Engineer: The target is a Lamin Tail Domain from Clostridiaceae: METATSNTGIVISDIDKVGEIVTIKNTSGVDVNLEGWTLVSVTGDQRYTFGDFVIKAGASITIASGKSEGDIKWCAANIWNNSGDDFGVLMDDKGSVFSSFED

The starting nanobody is: QVQLQESGGGLVQAGGSLRLSCTASGRTFSIRSMGWFRQAPGKEREFVATVFLRGGFTDYADSVKGRFTISRDNAKNTVYLQMNSLKPEDTAVYYCAARDRAIMSGRYDYDYWGQGTQVTVSS

Computed backbone of the complex, before any changes:
């Protein structure tokens, strides 16, 4: 059985590499501030570090790159479509990996 | 349909080193990550280290960072845990684990487990 922490419920639920949108869902039942967390596109080793942003209990948020728009804009460059892979990792503010998505 | 076989456990003095091996067999092409966990008597099983087979990305428990290194040999479907600067508190049964699902939700989200190998660190 997994040991309960606030970080075990924050998961990458989808990476749309063509659409350049990552969806993250808070399944933990409490609001979580993502400050200091890092979203990694593994193939290209491209990293987004979250600022002060609270993901509400039960909510999903989107992180957009390229020409897409979402709740958070990462950058104007394509991150996923150009890398050839949908491999994402989400690290907490201590650098621990609690979620990954591989397609 | 994945079987995991650990080896390399044993008795070692504090400050010493040991290398654990885990070989996967069966439908190994579907494995996405492999990891090491440990359980001391009377304690809950705890995460030690993981490696994502695609890309080689790794993660470690804080208690072992800088002392343990996970690595892999894709040609042999084998992962290793190099354990250096061993301490008595590292004494545990060490389990290999493998995940074949696309989404990992937490450090303990693994599908297949080995039978374990005993590591004992004497003072």
């Amino acid at each position: 059985m997994e040991t309960a922490t606030s970080n075990t419920g924050i998961v990458i639920s989808d990476i749309d590499k063509v659409g350049e949108i990552v969806t993250i869902k808070n399944t933990s039942g409490v609001d979580v501030n993502l400050e200091g967390w890092t979203l990694v596109s593994v193939t290209g080793d491209q990293r987004y570090t979250f600022g002060d942003f609270v993901i509400k209990a039960g909510a999903s948020i989107t992180i957009a790159s390229g020409k897409s728009e979402g709740d958070i804009k990462w950058c104007a460059a394509n991150i996923w479509n150009n890398s050839g892979d949908d491999f994402g990792v989400l690290m907490d503010d201590k650098g621990s990996v609690f979620s990954s998505f591989e397609d | 349909q994945v079987q995991l076989q650990e080896s390399g456990g044993g008795l070692v003095q504090a400050g010493g080193s040991l290398r654990l091996s885990c070989t996967a067999s069966g439908r190994t092409f579907s494995i996405r990550s492999m990891g090491w966990f440990r359980q001391a008597p009377g304690k809950e099983r705890e995460f030690v280290a993981t490696v994502f087979l695609r890309g080689g990305f790794t993660d470690y428990a804080d208690s072992v960072k800088g002392r343990f290194t996970i690595s892999r040999d894709n040609a042999k479907n084998t992962v290793y845990l190099q354990m250096n600067s061993l301490k008595p508190e590292d004494t545990a049964v060490y389990y290999c684990a493998a995940r074949d699902r696309a989404i990992m939700s937490g450090r303990y989200d693994y599908d297949y487990w080995g039978q374990g190998t005993q590591v004992t660190v004497s003072s």

Analyst: Every structure and every effect on binding discussed here is computed rather than measured.

Engineer: Numbering sequentially along each chain, what does A102K in the binder's CDR3 do?

Analyst: Predicted affinity is higher, and this becomes the working design. Alanine offers only a backbone hydrogen bond to target Glu102. Lysine keeps it, lies against target Phe101, Glu102 and Asp103, and forms a salt bridge with Asp103. A long, positive side chain probably suits this acidic end of the target.

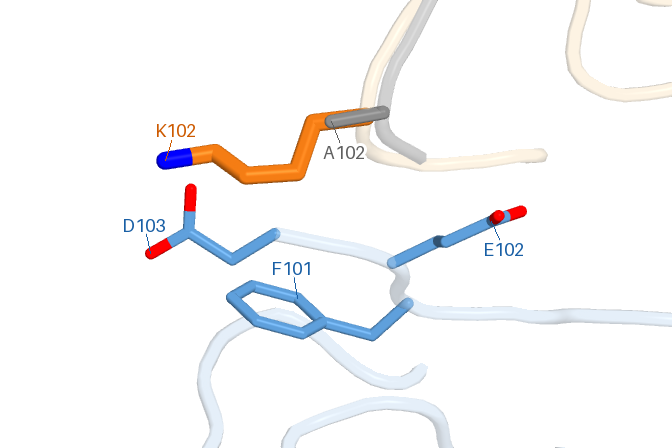
A102K beside target Phe101, Glu102 and Asp103, with the old side chain gray, the new one orange and target residues blue. The close-ups each come from a single predicted structure, whose polar contacts are dashed; the text counts only contacts that most of the models share.

Engineer: What about D59Y in CDR2?

Analyst: It raises predicted affinity and is carried forward. Aspartate touches target Ser96 and Val97 and hydrogen-bonds to the Val97 backbone. Tyrosine gives up that bond and rests on Val89, Met91 and Val97, a hydrophobic patch that plausibly prefers a ring to a charge. The binder also shifts, bringing its framework Phe47 against target Ser96 and Val97.

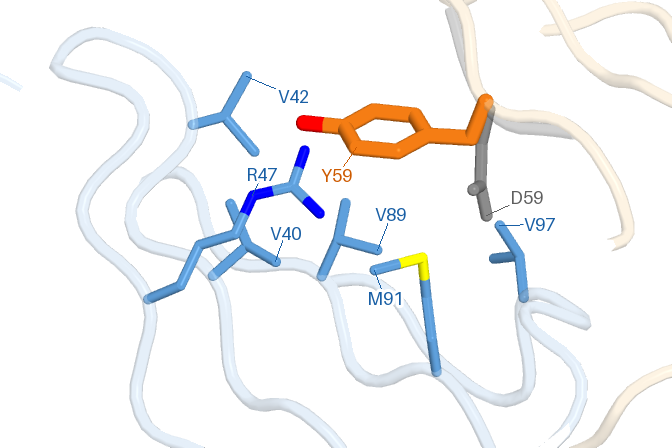
D59Y near target Val89, Met91 and Val97, with the old binder laid onto the new pose.

Engineer: And D109I in CDR3?

Analyst: Predicted affinity is much lower, so Asp109 stays. The aspartate only grazes target Asn7, yet with isoleucine the binder cannot be placed reliably. That faint contact doesn't explain so large a loss.

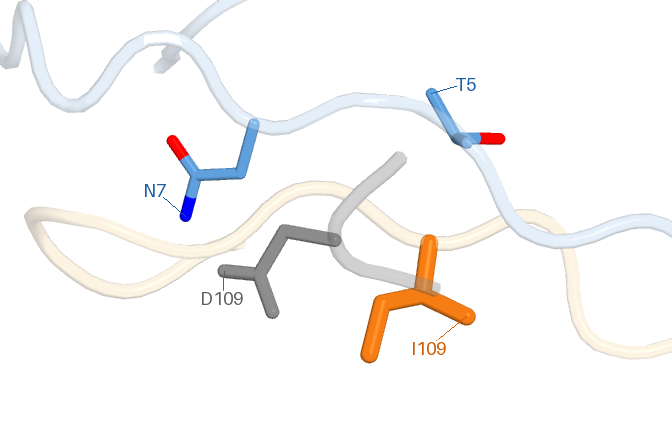
D109I with target Thr5 and Asn7.

Engineer: How does G106V, in the same loop, fare?

Analyst: It lowers predicted affinity sharply. Glycine's backbone hydrogen-bonds to that of target Phe98, in a strand. Valine loses the bond and meets target Thr8 instead, while binder Met104 stops packing against target Ser100. A branched side chain may keep the loop from lying close along the strand.

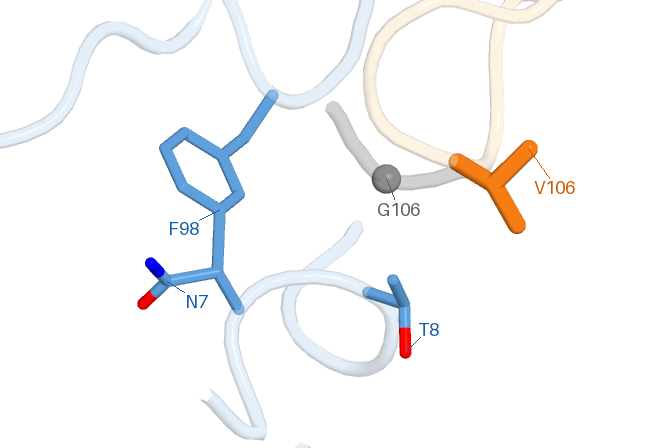
G106V with target Asn7, Thr8 and Phe98.

Engineer: What happens with D109G?

Analyst: This variant has far lower predicted affinity than the working design, and no dependable pose. Both a hydrophobic side chain and none at all do badly here. Since Asp109 hardly reaches target Asn7, it may instead support the shape of CDR3, though the contacts don't show that.

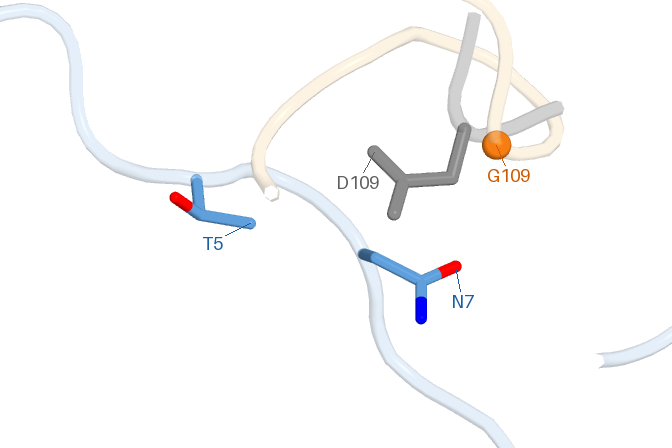
D109G laid onto the earlier design's pose, near target Thr5 and Asn7.

Engineer: Suppose the CDR3 lysine becomes glutamine, K102Q?

Analyst: Predicted affinity falls a long way. In the working design, Lys102 bonds to the backbone of target Glu102 and leans on Asp103, though it no longer shows the salt bridge. Glutamine loses the backbone bond and merely brushes target Ser100, Glu102 and Asp103. Positive charge may help hold the loop here even without a direct ion pair.

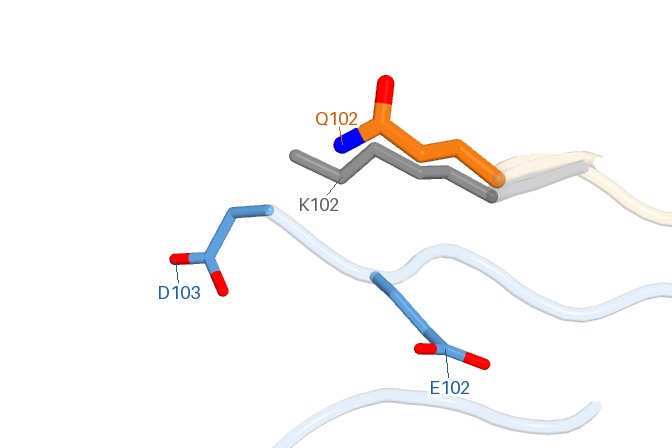
K102Q with target Glu102 and Asp103.

Engineer: What does G106T give?

Analyst: Much lower predicted affinity. Threonine scarcely reaches target Phe98 and loses glycine's backbone bond to it, which binder Arg107 makes instead. Threonine is polar but branched like valine, so the trouble is more likely shape or backbone freedom than polarity.

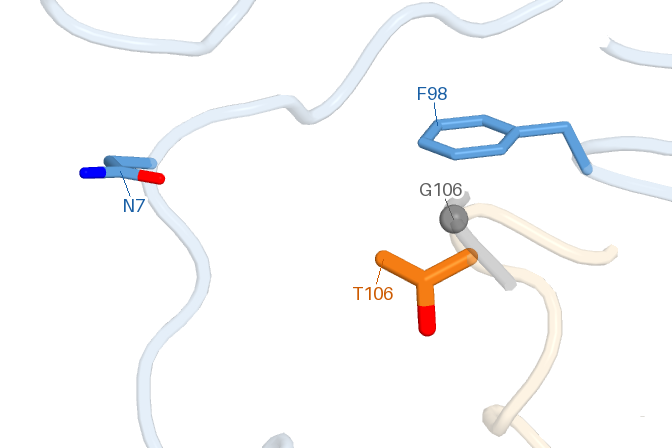
G106T with target Asn7 and Phe98.

Engineer: Back in CDR2, how does Y59I compare?

Analyst: Predicted affinity is lower, so Tyr59 remains. Isoleucine meets the same target residues, Val89, Met91 and Val97, but binder Phe57 loses target Phe87 and binder Ser105 loses target Val11. The broad ring may cover the patch better, although the contacts at position 59 don't distinguish the two.

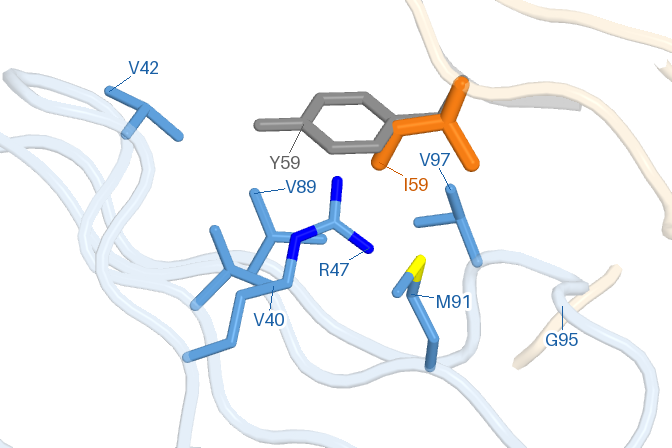
Y59I among target residues including Val89, Met91 and Val97.

Engineer: And T50S, also in CDR2?

Analyst: Predicted affinity is essentially unchanged, and the working design keeps Thr50. Either side chain just skims target Val97, so threonine's extra methyl seems to matter little. Elsewhere, binder Arg54 gains a salt bridge to target Glu102 but also approaches the positive target Lys17.

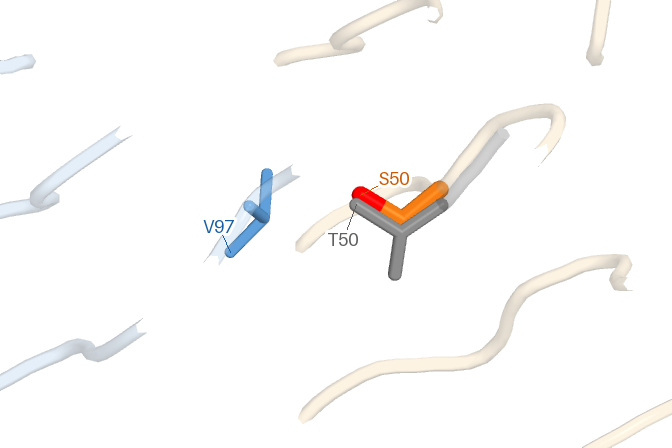
T50S with target Val97.

Engineer: What comes of F57A in that loop?

Analyst: Predicted affinity rises, and the change joins the working design. Phenylalanine lies against target Val42, Thr43 and Phe87, whereas alanine makes only glancing contact with Val42. Meanwhile binder Thr50 settles onto target Val97 and binder Arg54 bonds to the backbone of target Asp86, though binder Tyr59 loses target Val89. Removing the ring may let CDR2 seat better overall.

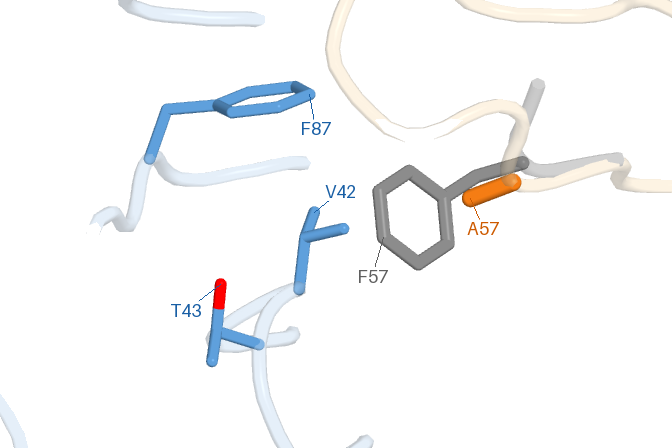
F57A with target Val42, Thr43 and Phe87.

Engineer: With Ala57 in place, what does K102Q do?

Analyst: Again predicted affinity is far lower. Lysine holds the backbone bond to target Glu102 and lies along Glu102 and Asp103, while the glutamine variant has no trustworthy placement. The preference for lysine holds with either residue at binder position 57.

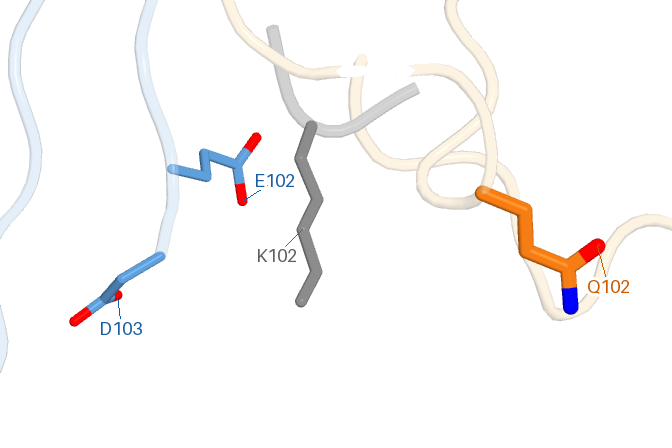
K102Q laid onto the earlier design's pose, beside target Glu102 and Asp103.

Engineer: And Y59D, restoring the starting residue?

Analyst: That brings a steep drop in predicted affinity. Tyrosine covers target Met91 and Val97. Aspartate regains Ser96 and the Val97 backbone bond but leaves Met91, and the pose moves, taking binder Phe47 off target Ser96 and Val97. The hydrogen bond apparently cannot repay the lost hydrophobic packing.

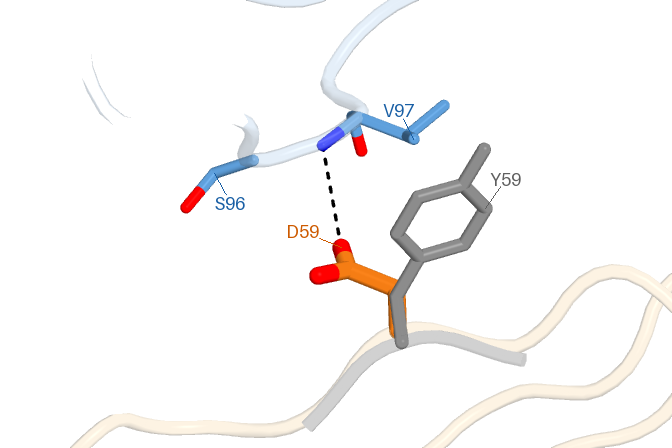
Y59D near target Ser96 and Val97, with the old binder laid onto the new pose.

Engineer: How about K102Y in CDR3?

Analyst: Predicted affinity is much lower. Lysine's contacts with target Glu102 and Asp103 give way to a complex too uncertain to interpret. Neither glutamine nor tyrosine replaces it, which suggests that size alone is insufficient and that a flexible, positive side chain matters.

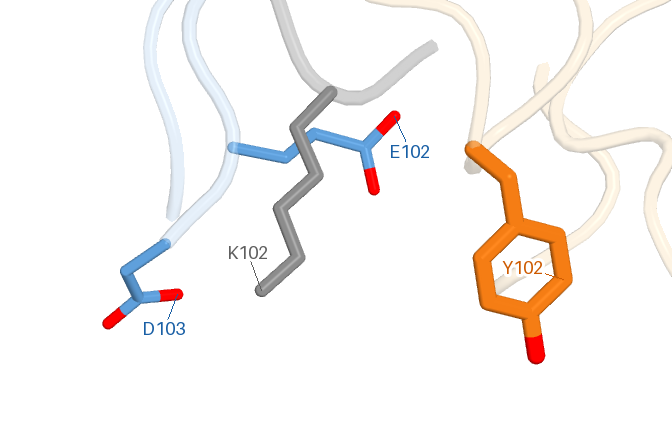
K102Y laid onto the earlier design's pose, beside target Glu102 and Asp103.

Engineer: What is the effect of R54W in CDR2?

Analyst: It lowers predicted affinity. Arginine forms salt bridges with target Asp85, Glu102 and Asp103, bonds to the Asp86 backbone and rests on Phe87. Tryptophan retains only the Phe87 contact. It removes the like-charge pairing with target Lys17, but that relief seems smaller than the cost of losing the polar network.

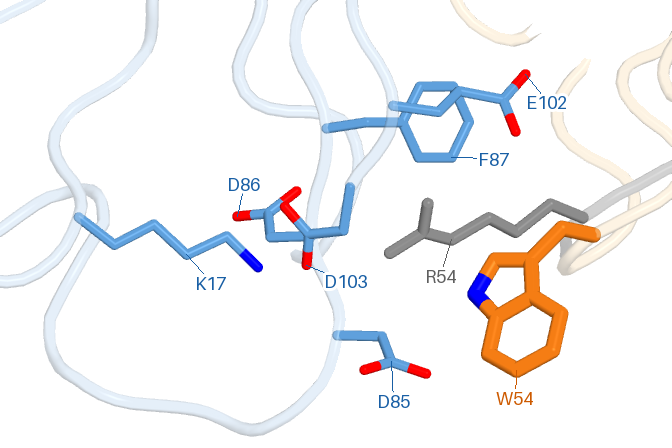
R54W with target Lys17, Asp85, Asp86, Phe87, Glu102 and Asp103.

Engineer: And reversing the charge, with R54D?

Analyst: Predicted affinity is far lower. Aspartate loses arginine's salt bridges and backbone bond and only grazes target Phe87. The pose shifts, and binder Met104 no longer packs against target Ser100. Repulsion from the target's acidic cluster probably outweighs any attraction to its Lys17.

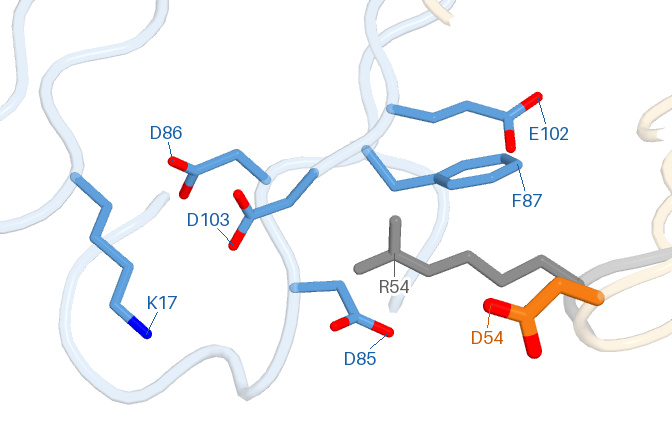
R54D with target Lys17, Asp85, Asp86, Phe87, Glu102 and Asp103.

Engineer: What about R54H?

Analyst: This variant is lower in predicted affinity, so Arg54 stays. Histidine touches and hydrogen-bonds to target Asp85, but it is shorter and mostly neutral, and makes none of arginine's salt bridges. The pattern fits a charge preference: neutral replacements cost something, and a negative one costs more.

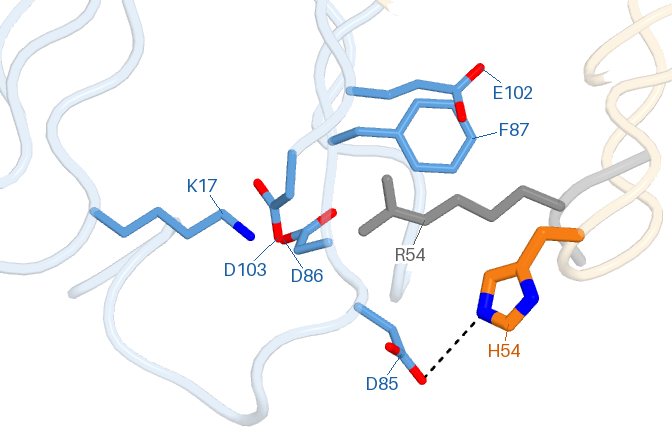
R54H with target Lys17, Asp85, Asp86, Phe87, Glu102 and Asp103.

Engineer: Which design comes out best overall?

Analyst: The one carrying A102K, D59Y and F57A, with predicted affinity far higher than at the start and a confidently modelled interface: QVQLQESGGGLVQAGGSLRLSCTASGRTFSIRSMGWFRQAPGKEREFVATVFLRGGATYYADSVKGRFTISRDNAKNTVYLQMNSLKPEDTAVYYCAARDRKIMSGRYDYDYWGQGTQVTVSS

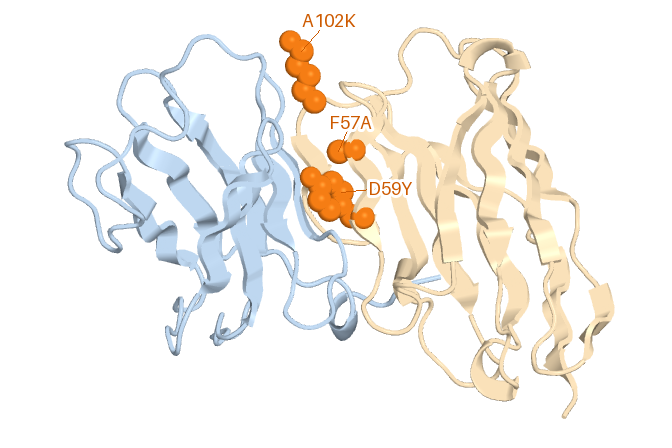
The final complex, with the target pale blue, the binder pale orange and side chains that differ from the start as orange spheres.

Engineer: So what does this target want from a binder?

Analyst: The predictions favor long, positive side chains at binder positions 54 and 102, facing the acidic region of target Asp85, Glu102 and Asp103. Binder Arg32 and Arg99 also pair with Glu102. On the hydrophobic patch around target Met91 and Val97, they favor tyrosine at binder position 59, with binder Phe47 alongside and binder Phe52 on target Phe87 and Val89. In CDR3, Met104 and Gly106 make backbone bonds to the target strand from Phe98 to Ser100. At binder position 57, alanine is preferred to phenylalanine despite touching less.

They argue against neutral or acidic replacements for the binder's Arg54, neutral ones for Lys102, aspartate at 59 and branched side chains at 106. They also favor keeping binder Asp109, however little it touches the target.